A minibinder on an archaeal tetraphosphatase, one variant at a time

A phenylalanine on a β-strand is the most distinctive feature of this site, with arginines close by on the same strand and a tyrosine-bearing loop also within the binder's reach. The target is an archaeal bis(5'-nucleosyl)-tetraphosphatase (asymmetrical), an enzyme that cleaves dinucleoside tetraphosphates such as Ap4A. Every structure and outcome here comes from a prediction model; no assay has measured any of them.

Target sequence: MGGTGRQAAGTCTAPKRETSAGAVIFREERGSRVYLLLNYPSGHWDFVKGRMEGGESPRQTIVREAREETGIDDLEFVGGMERVIRYEFRLRGRPVQKKVIFHLARTRTSSVTISHEHRGYTWLGYGESMRKVTYENARIVLGAAERRLARRSAGRSPARGPREAGRAAAH

Starting binder sequence: MKTYKELRDEYRKEALKVAKSSPSIEERKKNLFELQEKYTKEAEANHPNITDEILEYFAKMPFDLLLKYIKQ

Predicted starting complex, target first:
Amino acid sequence: MGGTGRQAAGTCTAPKRETSAGAVIFREERGSRVYLLLNYPSGHWDFVKGRMEGGESPRQTIVREAREETGIDDLEFVGGMERVIRYEFRLRGRPVQKKVIFHLARTRTSSVTISHEHRGYTWLGYGESMRKVTYENARIVLGAAERRLARRSAGRSPARGPREAGRAAAH
Amino acid sequence: MKTYKELRDEYRKEALKVAKSSPSIEERKKNLFELQEKYTKEAEANHPNITDEILEYFAKMPFDLLLKYIKQ
């Protein structure tokens, strides 16, 4: 039972192809991890992202968009996390094939200066962020980010649990 | 005349019903395109200064909802 819904445009009309890049941006404060979410003009909540300009890598796009949209200029990318979201839609009758490449980045900047175009921002922990983001795709990307960061956090070894090397701890 | 928020919320509710429905994925996509056309036309009629960013939200939101039900 296939059919992910993802496919190239099926018409002879030249579809518009768009590639964007975005990042799950997080910071840590006293052992708490918080994620940056932006409120877009439509009212939806999502990550920093924007259209890739000619010749840019995904990371170059992310750095530019984070600076433009939030004033953040100290991103440190975490390797081993890339999620690619693809979908098709029509915009004013024209078919569009959209791809968004997500990476994961740390910042030490807590002060955000949102661009004029955004309605707001927030820093939220994982659970609250999962409830706040509008798109199911964003939840998938956020889950991947948290799982990737949990592997790094497990390497920091707080106290070993009584039964196993573990994290049976409630949190 | 509906506000943008009222129209957006109604559209999302209707799209969710289609995304959860029984027909094949392809038939559900067809039905979502019909909803998209209906609500996009209404949004443009009620809000003449609506931007491409907002129209893109209207275009992609229903298919994002469908992702939840494709792998089930």
């Amino acid at each position: 039972m296939g059919g992910t819904g993802r496919q190239a445009a099926g018409t002879c009309t030249a579809p518009k192809r768009e590639t964007s890049a975005g990042a799950v941006i997080f910071r840590e404060e006293r052992g708490s991890r918080v994620y940056l979410l932006l409120n877009y003009p439509s009212g939806h909540w999502d990550f920093v992202k924007g259209r890739m300009e000619g010749g840019e890598s995904p990371r170059q796009t992310i750095v530019r968009e984070a600076r433009e949209e939030t004033g953040i200029d100290d991103l440190e990318f975490v390797g081993g996390m890339e999620r690619v979201i693809r979908y098709e839609f029509r915009l004013r009758g024209r078919p569009v094939q959209k791809k968004v490449i997500f990476h994961l980045a740390r910042t030490r900047t807590s002060s955000v200066t949102i661009s004029h175009e955004h309605r707001g921002y927030t820093w939220l922990g994982y659970g609250e962020s999962m409830r706040k983001v509008t798109y199911e795709n964003a939840r998938i990307v956020l889950g991947a980010a948290e799982r990737r960061l949990a592997r790094r956090s497990a390497g920091r070894s707080p106290a070993r649990g009584p039964r196993e090397a573990g994290r049976a701890a409630a949190h | 005349m509906k506000t943008y928020k009222e129209l957006r919320d109604e559209y999302r509710k209707e799209a969710l019903k289609v995304a959860k429905s029984s027909p094949s994925i392809e038939e559900r996509k067809k039905n979502l395109f019909e909803l998209q056309e209906k609500y996009t036309k209404e949004a443009e009629a009620n809000h003449p200064n609506i931007t491409d960013e907002i129209l893109e939200y209207f275009a992609k939101m229903p298919f994002d909802l469908l992702l939840k039900y494709i792998k089930q």

The phenylalanine is the target's Phe89. Its strand also carries Tyr87, Glu88, Arg90, Leu91 and Arg92, while Ser42 and Tyr135 lie in loops and Glu136 and Asn137 in a helix. The 72-residue binder meets this surface mostly with its helix 3. In the starting model, binder Ala59 packs on the target's Phe89, Lys60 reaches Tyr87 and Tyr135, and Asp64 sits by Tyr135 and Glu136. On helix 1, binder Tyr4 and Arg8 hydrogen-bond to the backbone of the target's Ser42. Each variant below is compared with the reference, meaning the best design so far.

1. The first variant combines arginine 12 to phenylalanine (helix 1), alanine 59 to leucine and leucine 67 to glutamate (both helix 3). Arg12 has no lasting contact, Ala59 packs on the target's Phe89, and Leu67 only grazes Asn137. Together, these mutations are predicted to destabilize the complex with the target. The starting design remains the reference. The binder shifts, Leu59 loses Phe89 and makes only slight contact with Arg90, and neither Phe12 nor Glu67 finds a partner. The lost packing on Phe89 may contribute, but three mutations at once leave the cause open.

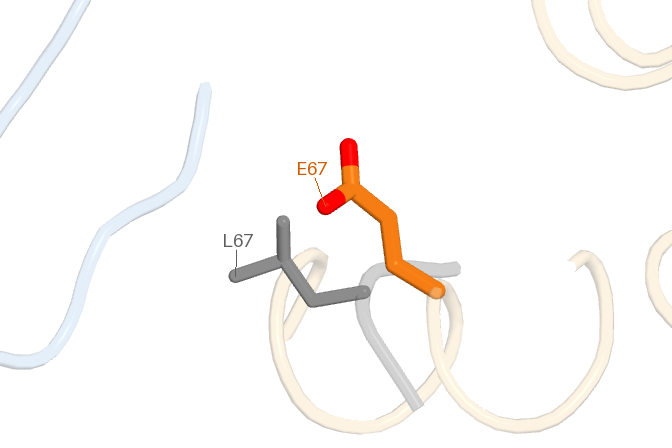
Leucine 67 to glutamate, with the old side chain gray and the new one orange; no target residue, which would be blue, is close enough to be drawn. These views use one predicted model apiece and draw its polar contacts as dashes; the text counts only contacts that most of the models share.

2. This variant has one mutation, alanine 59 to glutamine, at the helix 3 position that packs on the target's Phe89. Should it be adopted, the target is expected to be held more tightly, so this variant becomes the reference. Gln59 still packs on Phe89, adds Arg90, and hydrogen-bonds to the backbone of Arg90. Elsewhere, binder Leu55 loses Arg92 and Lys60 loses Tyr135. The likely reason for the gain is that a longer, polar side chain can form a hydrogen bond that alanine cannot.

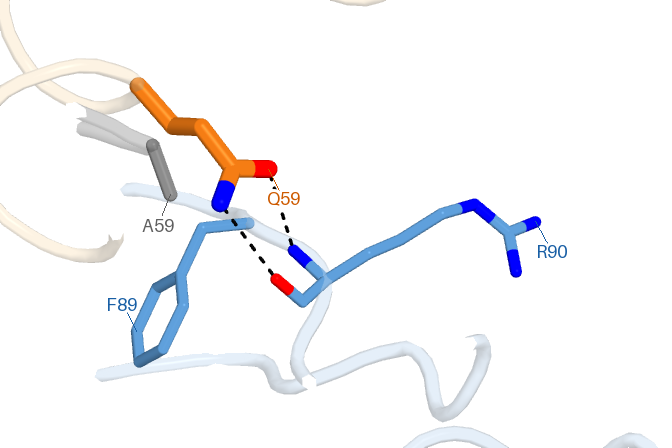
Alanine 59 to glutamine beside the target's Phe89 and Arg90.

3. Three mutations come together: lysine 5 to glutamate (helix 1), glutamate 56 to isoleucine and methionine 61 to tryptophan (both helix 3). Lys5 touches nothing steadily and Met61 only brushes the target's Tyr135. Glu56 packs on Tyr87 and Phe89, hydrogen-bonds to Tyr87 and pairs with Lys98, though it also sits near the like-charged Glu18. Set against the reference, this variant is predicted to underperform it, and the reference stands. Trp61 now packs on Tyr135, Glu5 remains without a partner, and Ile56 keeps only Phe89. Losing the charge pair with Lys98 is a plausible cost, but the three effects cannot be separated.

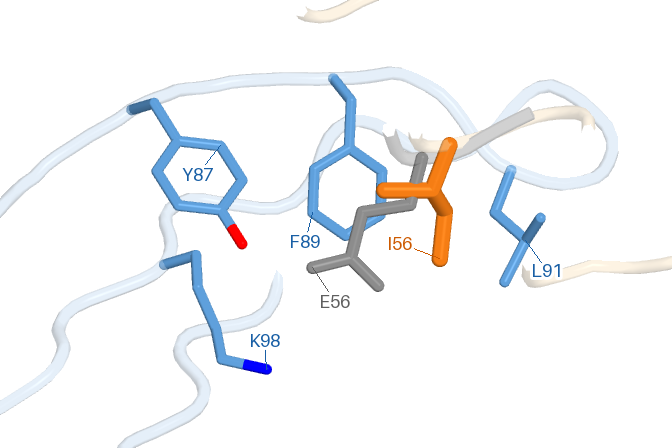
Glutamate 56 to isoleucine near the target's Tyr87, Phe89, Leu91 and Lys98.

4. The single mutation is aspartate 64 to serine, on helix 3. Asp64 packs on the target's Tyr135 and Glu136 and hydrogen-bonds to the backbone of Glu136 and Asn137. The prediction is a much worse binder, and the reference is kept. Ser64 still packs on Tyr135 and bonds to the backbone of Glu136, but it loses Asn137 and the packing on Glu136. The shorter side chain probably reaches less of the target, although small gains elsewhere, including Arg8 to the backbone of Ser42, make the size of the drop hard to explain.

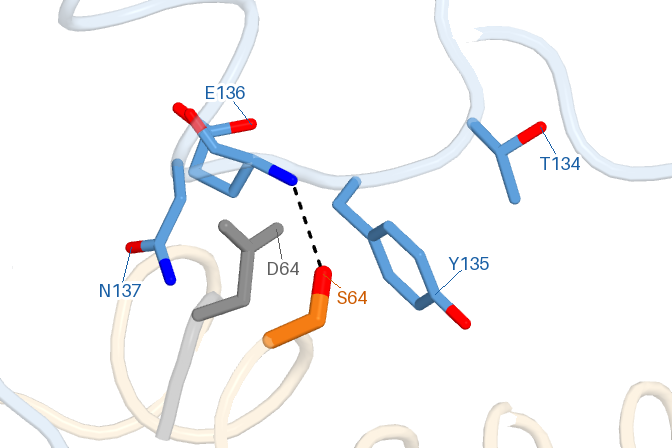
Aspartate 64 to serine near the target's Thr134, Tyr135, Glu136 and Asn137.

5. Four helix 3 mutations are made together: phenylalanine 63 to tyrosine, aspartate 64 to glycine, leucine 67 to arginine and lysine 68 to arginine. Phe63 has no steady contact, Asp64 holds Tyr135, Glu136 and the backbone of Asn137, Leu67 packs on Asn137, and Lys68 pairs with Glu136. With all four, the binder may well bind the target far less avidly, by this prediction, and the reference does not change. The model finds no placement worth trusting, so no new contacts can be read. Glycine has no side chain to replace Asp64's hydrogen bonds, which may matter, but the set hides each mutation's share.

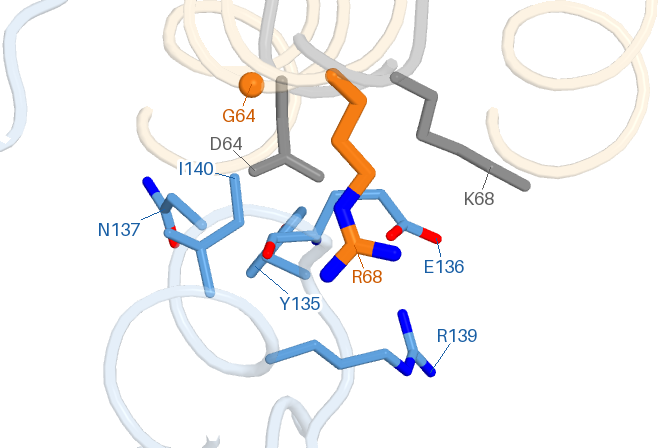
Aspartate 64 to glycine and lysine 68 to arginine, near the target's Tyr135, Glu136, Asn137, Arg139 and Ile140.

6. Here methionine 61 to valine is the only mutation. Met61, on helix 3, makes slight contact with the target's Tyr135. The binder likely ranks below the reference, according to the model, so the mutation is dropped. Val61 touches nothing steadily, perhaps because it is shorter. Other contacts trade places: Arg8 and Lys60 gain Ser42 and Tyr135, while Glu53 loses Pro41, Glu56 loses its packing on Tyr87, and binder Tyr57 loses a hydrogen bond to the target's Lys49.

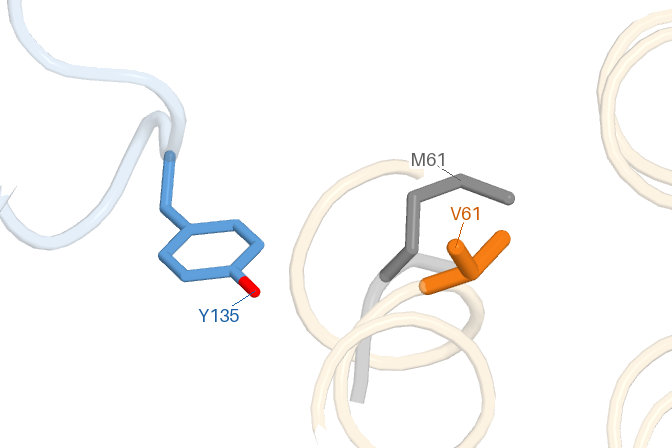
Methionine 61 to valine near the target's Tyr135.

7. This variant joins arginine 8 to lysine (helix 1) with phenylalanine 63 to glutamine and aspartate 64 to serine (helix 3). In the reference, Arg8 and Phe63 lack steady contacts, while Asp64 holds Tyr135, Glu136 and the backbone of Asn137. The three together are predicted to stabilize the complex with the target, and this variant is the new reference. Lys8 hydrogen-bonds to the backbone of Ser42, and Gln63 packs on Tyr87. The binder also shifts, bringing its Gln36 and Glu37 (helix 2) to Phe89 and Arg90, while Glu56 loses Tyr87. Ser64 makes the same reduced contacts as it did alone, so its companions probably compensate, though which one matters is unresolved.

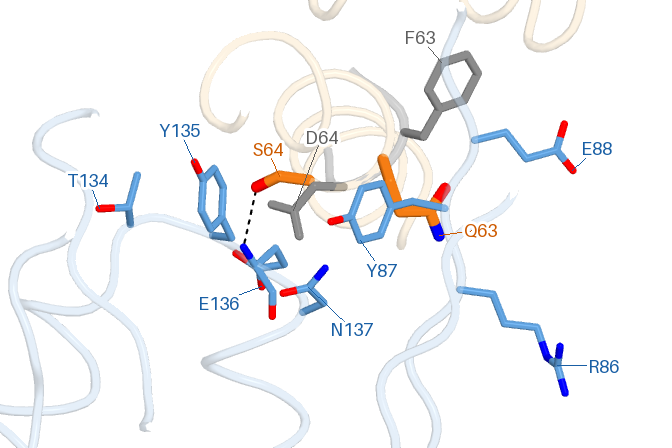
Aspartate 64 to serine and phenylalanine 63 to glutamine near the target's Arg86, Tyr87, Glu88, Thr134, Tyr135, Glu136 and Asn137.

8. The mutation is lysine 60 to arginine, on helix 3. Lys60 forms a salt bridge with the target's Asp46 and packs on Tyr87 and Tyr135. Should this mutation be adopted, the target is expected to be held much more weakly, so Lys60 stays. Arg60 keeps all those contacts and even adds a hydrogen bond to Tyr87, so the position itself does not explain the result. Farther away, Lys8 loses Ser42 and Gln36 loses Phe89 and Arg90, which may be part of the cost.

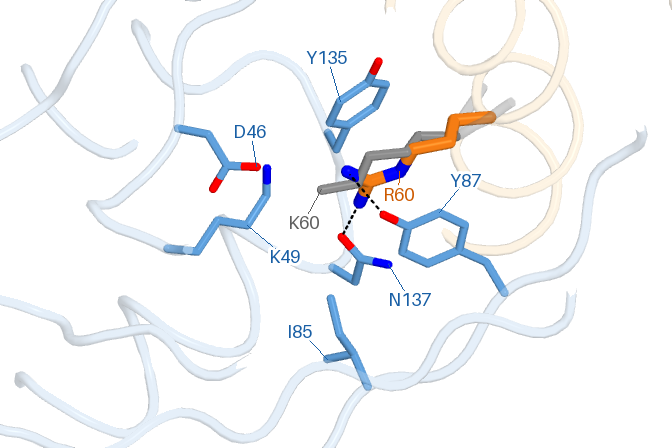
Lysine 60 to arginine near the target's Asp46, Lys49, Ile85, Tyr87, Tyr135 and Asn137.

9. Three helix 3 residues become tyrosine: lysine 60, methionine 61 and serine 64. Lys60 pairs with Asp46, Met61 packs on Tyr135, and Ser64 packs on Tyr135 and bonds to the backbone of Glu136. This set is predicted to underperform the reference by a wide margin, and the reference holds. The predicted placement is too uncertain to interpret. Tyrosine lacks the positive charge that lysine offers Asp46, a possible factor among three.

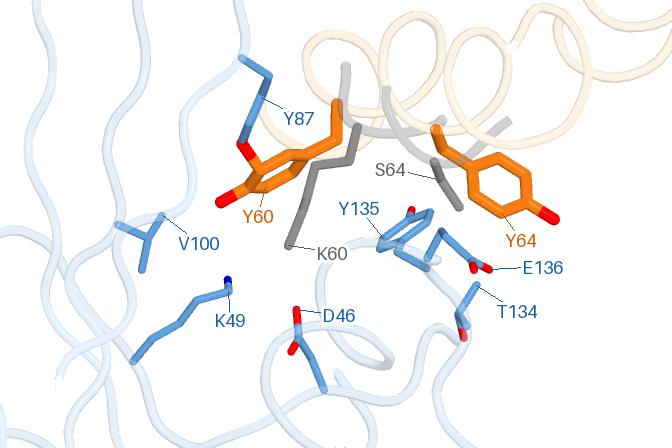
Lysine 60 to tyrosine and serine 64 to tyrosine near the target's Asp46, Lys49, Tyr87, Val100, Thr134, Tyr135 and Glu136.

10. Glutamate 56 to isoleucine is tried alone on the current reference, where Glu56 packs on the target's His44 and forms a salt bridge with Lys49. The model's answer is a far worse binder, and Glu56 is retained. Ile56 packs on Phe89 instead, but the binder shifts and Gln36 and Glu37 lose Phe89 and Arg90. An uncharged side chain cannot pair with Lys49, which is one plausible cost in this setting.

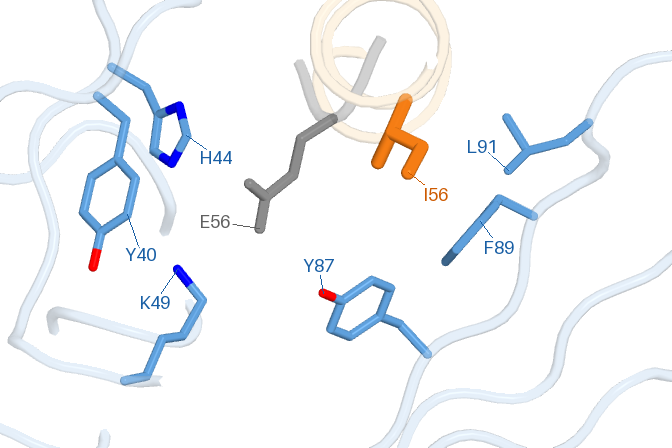
Glutamate 56 to isoleucine near the target's Tyr40, His44, Lys49, Tyr87, Phe89 and Leu91.

11. This variant carries glutamate 37 to glutamine (helix 2), glutamate 56 to phenylalanine and glutamine 63 to phenylalanine (helix 3). Glu37 pairs with the target's Arg90, Glu56 pairs with Lys49, and Gln63 packs on Tyr87. With these mutations, the binder may well bind the target much less avidly, on the model's reckoning; the reference is unchanged. No reliable arrangement emerges to show new contacts. Two negative charges that faced basic residues are gone, which may weigh against the set.

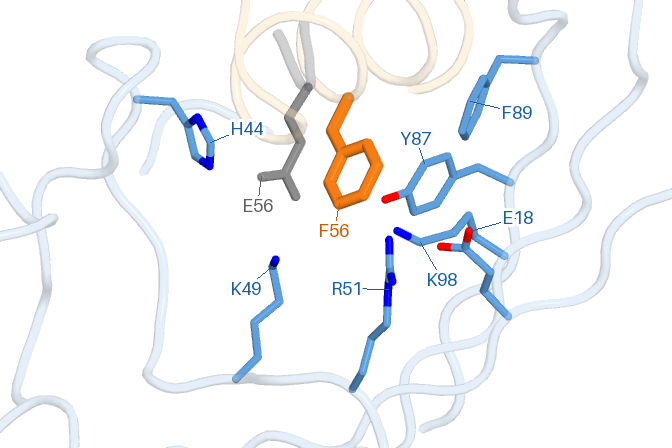
Glutamate 56 to phenylalanine near the target's Glu18, His44, Lys49, Arg51, Tyr87, Phe89 and Lys98.

12. Four mutations are combined: lysine 5 to glutamate (helix 1), asparagine 49 to aspartate (a loop), glutamate 56 to isoleucine and lysine 60 to arginine (helix 3). Lys5 and Asn49 have no steady contacts, Glu56 holds His44 and Lys49, and Lys60 holds Asp46, Tyr87 and Tyr135. The binder likely ranks above the reference in this prediction, and it takes over as the reference. Glu5 forms a salt bridge with Arg119, Ile56 packs on Phe89 and Leu91, and Arg60 keeps Lys60's partners. Asp49 still touches nothing. Gln36 and Glu37 lose their contacts, yet the design improves. Since the mutations at 56 and 60 each fared badly alone, the gain probably depends on the combination or on the other two; Glu5's opposite charge suits Arg119.

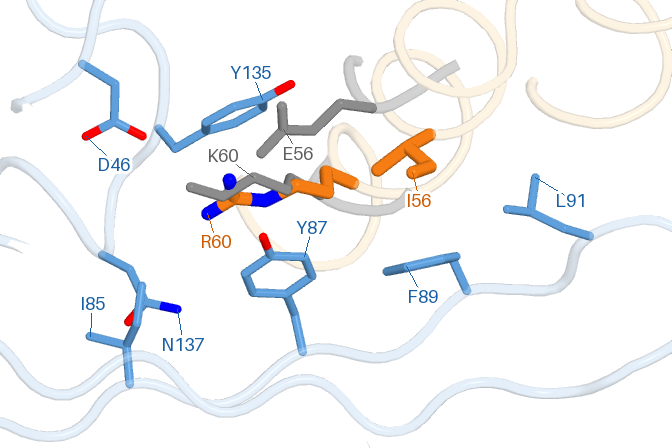
Lysine 60 to arginine and glutamate 56 to isoleucine near the target's Asp46, Ile85, Tyr87, Phe89, Leu91, Tyr135 and Asn137.

13. Glutamate 44 to methionine, on helix 2, is the sole mutation. Glu44 reached the target's Arg92 in the starting model but has no steady contact in the reference. The mutation is predicted to leave the complex with the target essentially unchanged, and Glu44 is kept. Met44 touches nothing either, which fits a position outside the working interface.

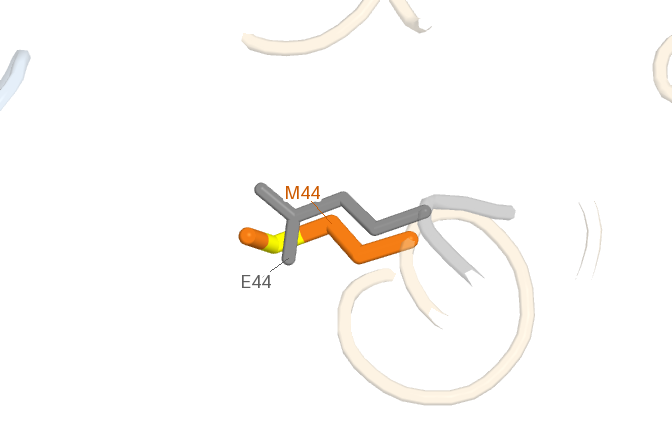
Glutamate 44 to methionine, with no target residue close enough to be drawn.

14. The mutations are lysine 8 to threonine (helix 1), with aspartate 52 to tryptophan, glutamate 53 to tryptophan and serine 64 to asparagine (helix 3). Lys8 bonds to the backbone of Ser42 but sits near the like-charged Arg119. Asp52 pairs with Arg92 and packs on Leu91, Glu53 packs on Pro41, and Ser64 holds Tyr135 and the backbone of Glu136. Should all four be adopted, the target is expected to be held far more weakly; the reference survives. Thr8 and Trp52 lose their contacts, Trp53 and Asn64 keep theirs, and the shifted binder also loses Glu5's pairing with Arg119. Tryptophan cannot replace aspartate's charge opposite Arg92, a likely but unisolated cost.

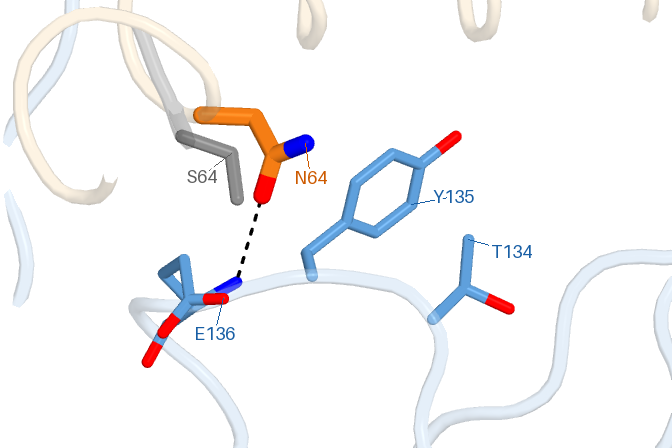
Serine 64 to asparagine near the target's Thr134, Tyr135 and Glu136.

15. Three helix 3 mutations are grouped: leucine 55 to valine, glutamine 59 to glutamate and serine 64 to asparagine. Leu55 packs on Leu91, Gln59 holds Phe89 and Arg90, and Ser64 holds Tyr135 and Glu136. The set is predicted to fall far short of the reference, which stays in place. Val55 and Asn64 keep their contacts. Glu59 gains Tyr87 and a salt bridge with Lys98 but gives up Arg90, and the shifted binder loses Glu5's link to Arg119. Those losses may outweigh the new charge pair, though no single mutation can be blamed.

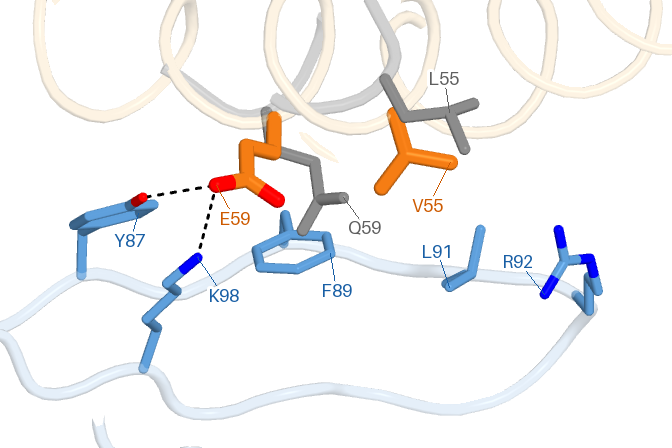
Glutamine 59 to glutamate and leucine 55 to valine near the target's Tyr87, Phe89, Leu91, Arg92 and Lys98.

16. This variant has isoleucine 56 to glutamate, tyrosine 57 to tryptophan and arginine 60 to tyrosine, all on helix 3. Ile56 packs on Phe89 and Leu91, Tyr57 lightly touches Ser42, Thr134 and Tyr135, and Arg60 pairs with Asp46 while packing on Tyr87 and Tyr135. The computed result is a much worse binder, and the reference remains. Glu56 gains Tyr87 and Lys98 but loses Leu91, Trp57 packs on Ser42 and Tyr135, and Tyr60 gains Asn137 but loses Asp46. Losing the positive charge opposite Asp46 may be costly, though the three mutations are not separated.

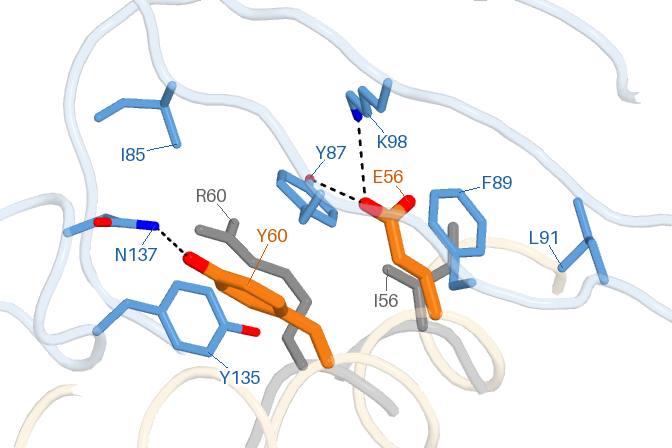
Arginine 60 to tyrosine and isoleucine 56 to glutamate near the target's Ile85, Tyr87, Phe89, Leu91, Lys98, Tyr135 and Asn137.

The overall best is the variant from paragraph 12, predicted to be a far better binder than the starting design, with a confidently modelled interface.

Final binder sequence: MKTYEELKDEYRKEALKVAKSSPSIEERKKNLFELQEKYTKEAEANHPDITDEILIYFQRMPQSLLLKYIKQ

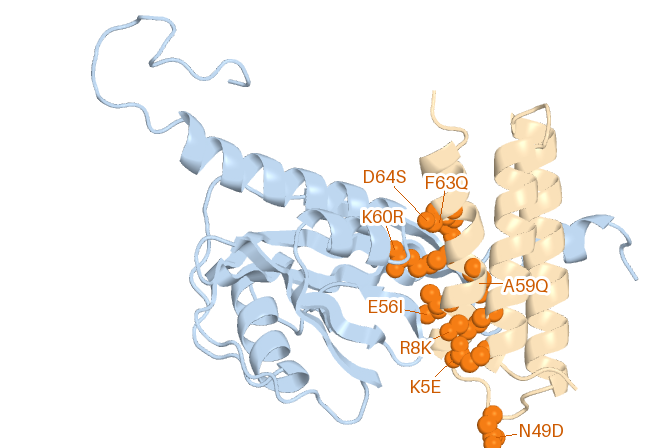
The whole final complex, with the target pale blue, the binder pale orange, and side chains that differ from the start shown as orange spheres.

What does this target want from a binder? The predictions favor a helix 3 that carries most of the interface. Position 59 has the clearest lesson: glutamine, long and polar, suits Phe89 and the backbone of Arg90 better than alanine. Position 60 needs a positive charge for Asp46, with enough length to pack on Tyr87 and Tyr135; tyrosine appears only in losing sets. Position 56 can use a greasy isoleucine against Phe89 and Leu91, but only in the right company. Leucine 55 adds to that patch, and aspartate 52 answers Arg92.

At position 64, a small polar serine holds Tyr135 and the backbone of Glu136, though it too needed companions. Leucine 67 packs on Glu136, Asn137 and Ile140, and charged replacements there appear only in losing sets. On helix 1, glutamate 5 suits Arg119, while tyrosine 4 and lysine 8 hold the backbone of Ser42.

The predictions advise against removing charges that face Asp46 or Arg92, and against crowding helix 3 with large aromatics, though both warnings rest on grouped mutations. They also show that a mutation's value depends on its background: the same change can fail alone and belong to a better design later.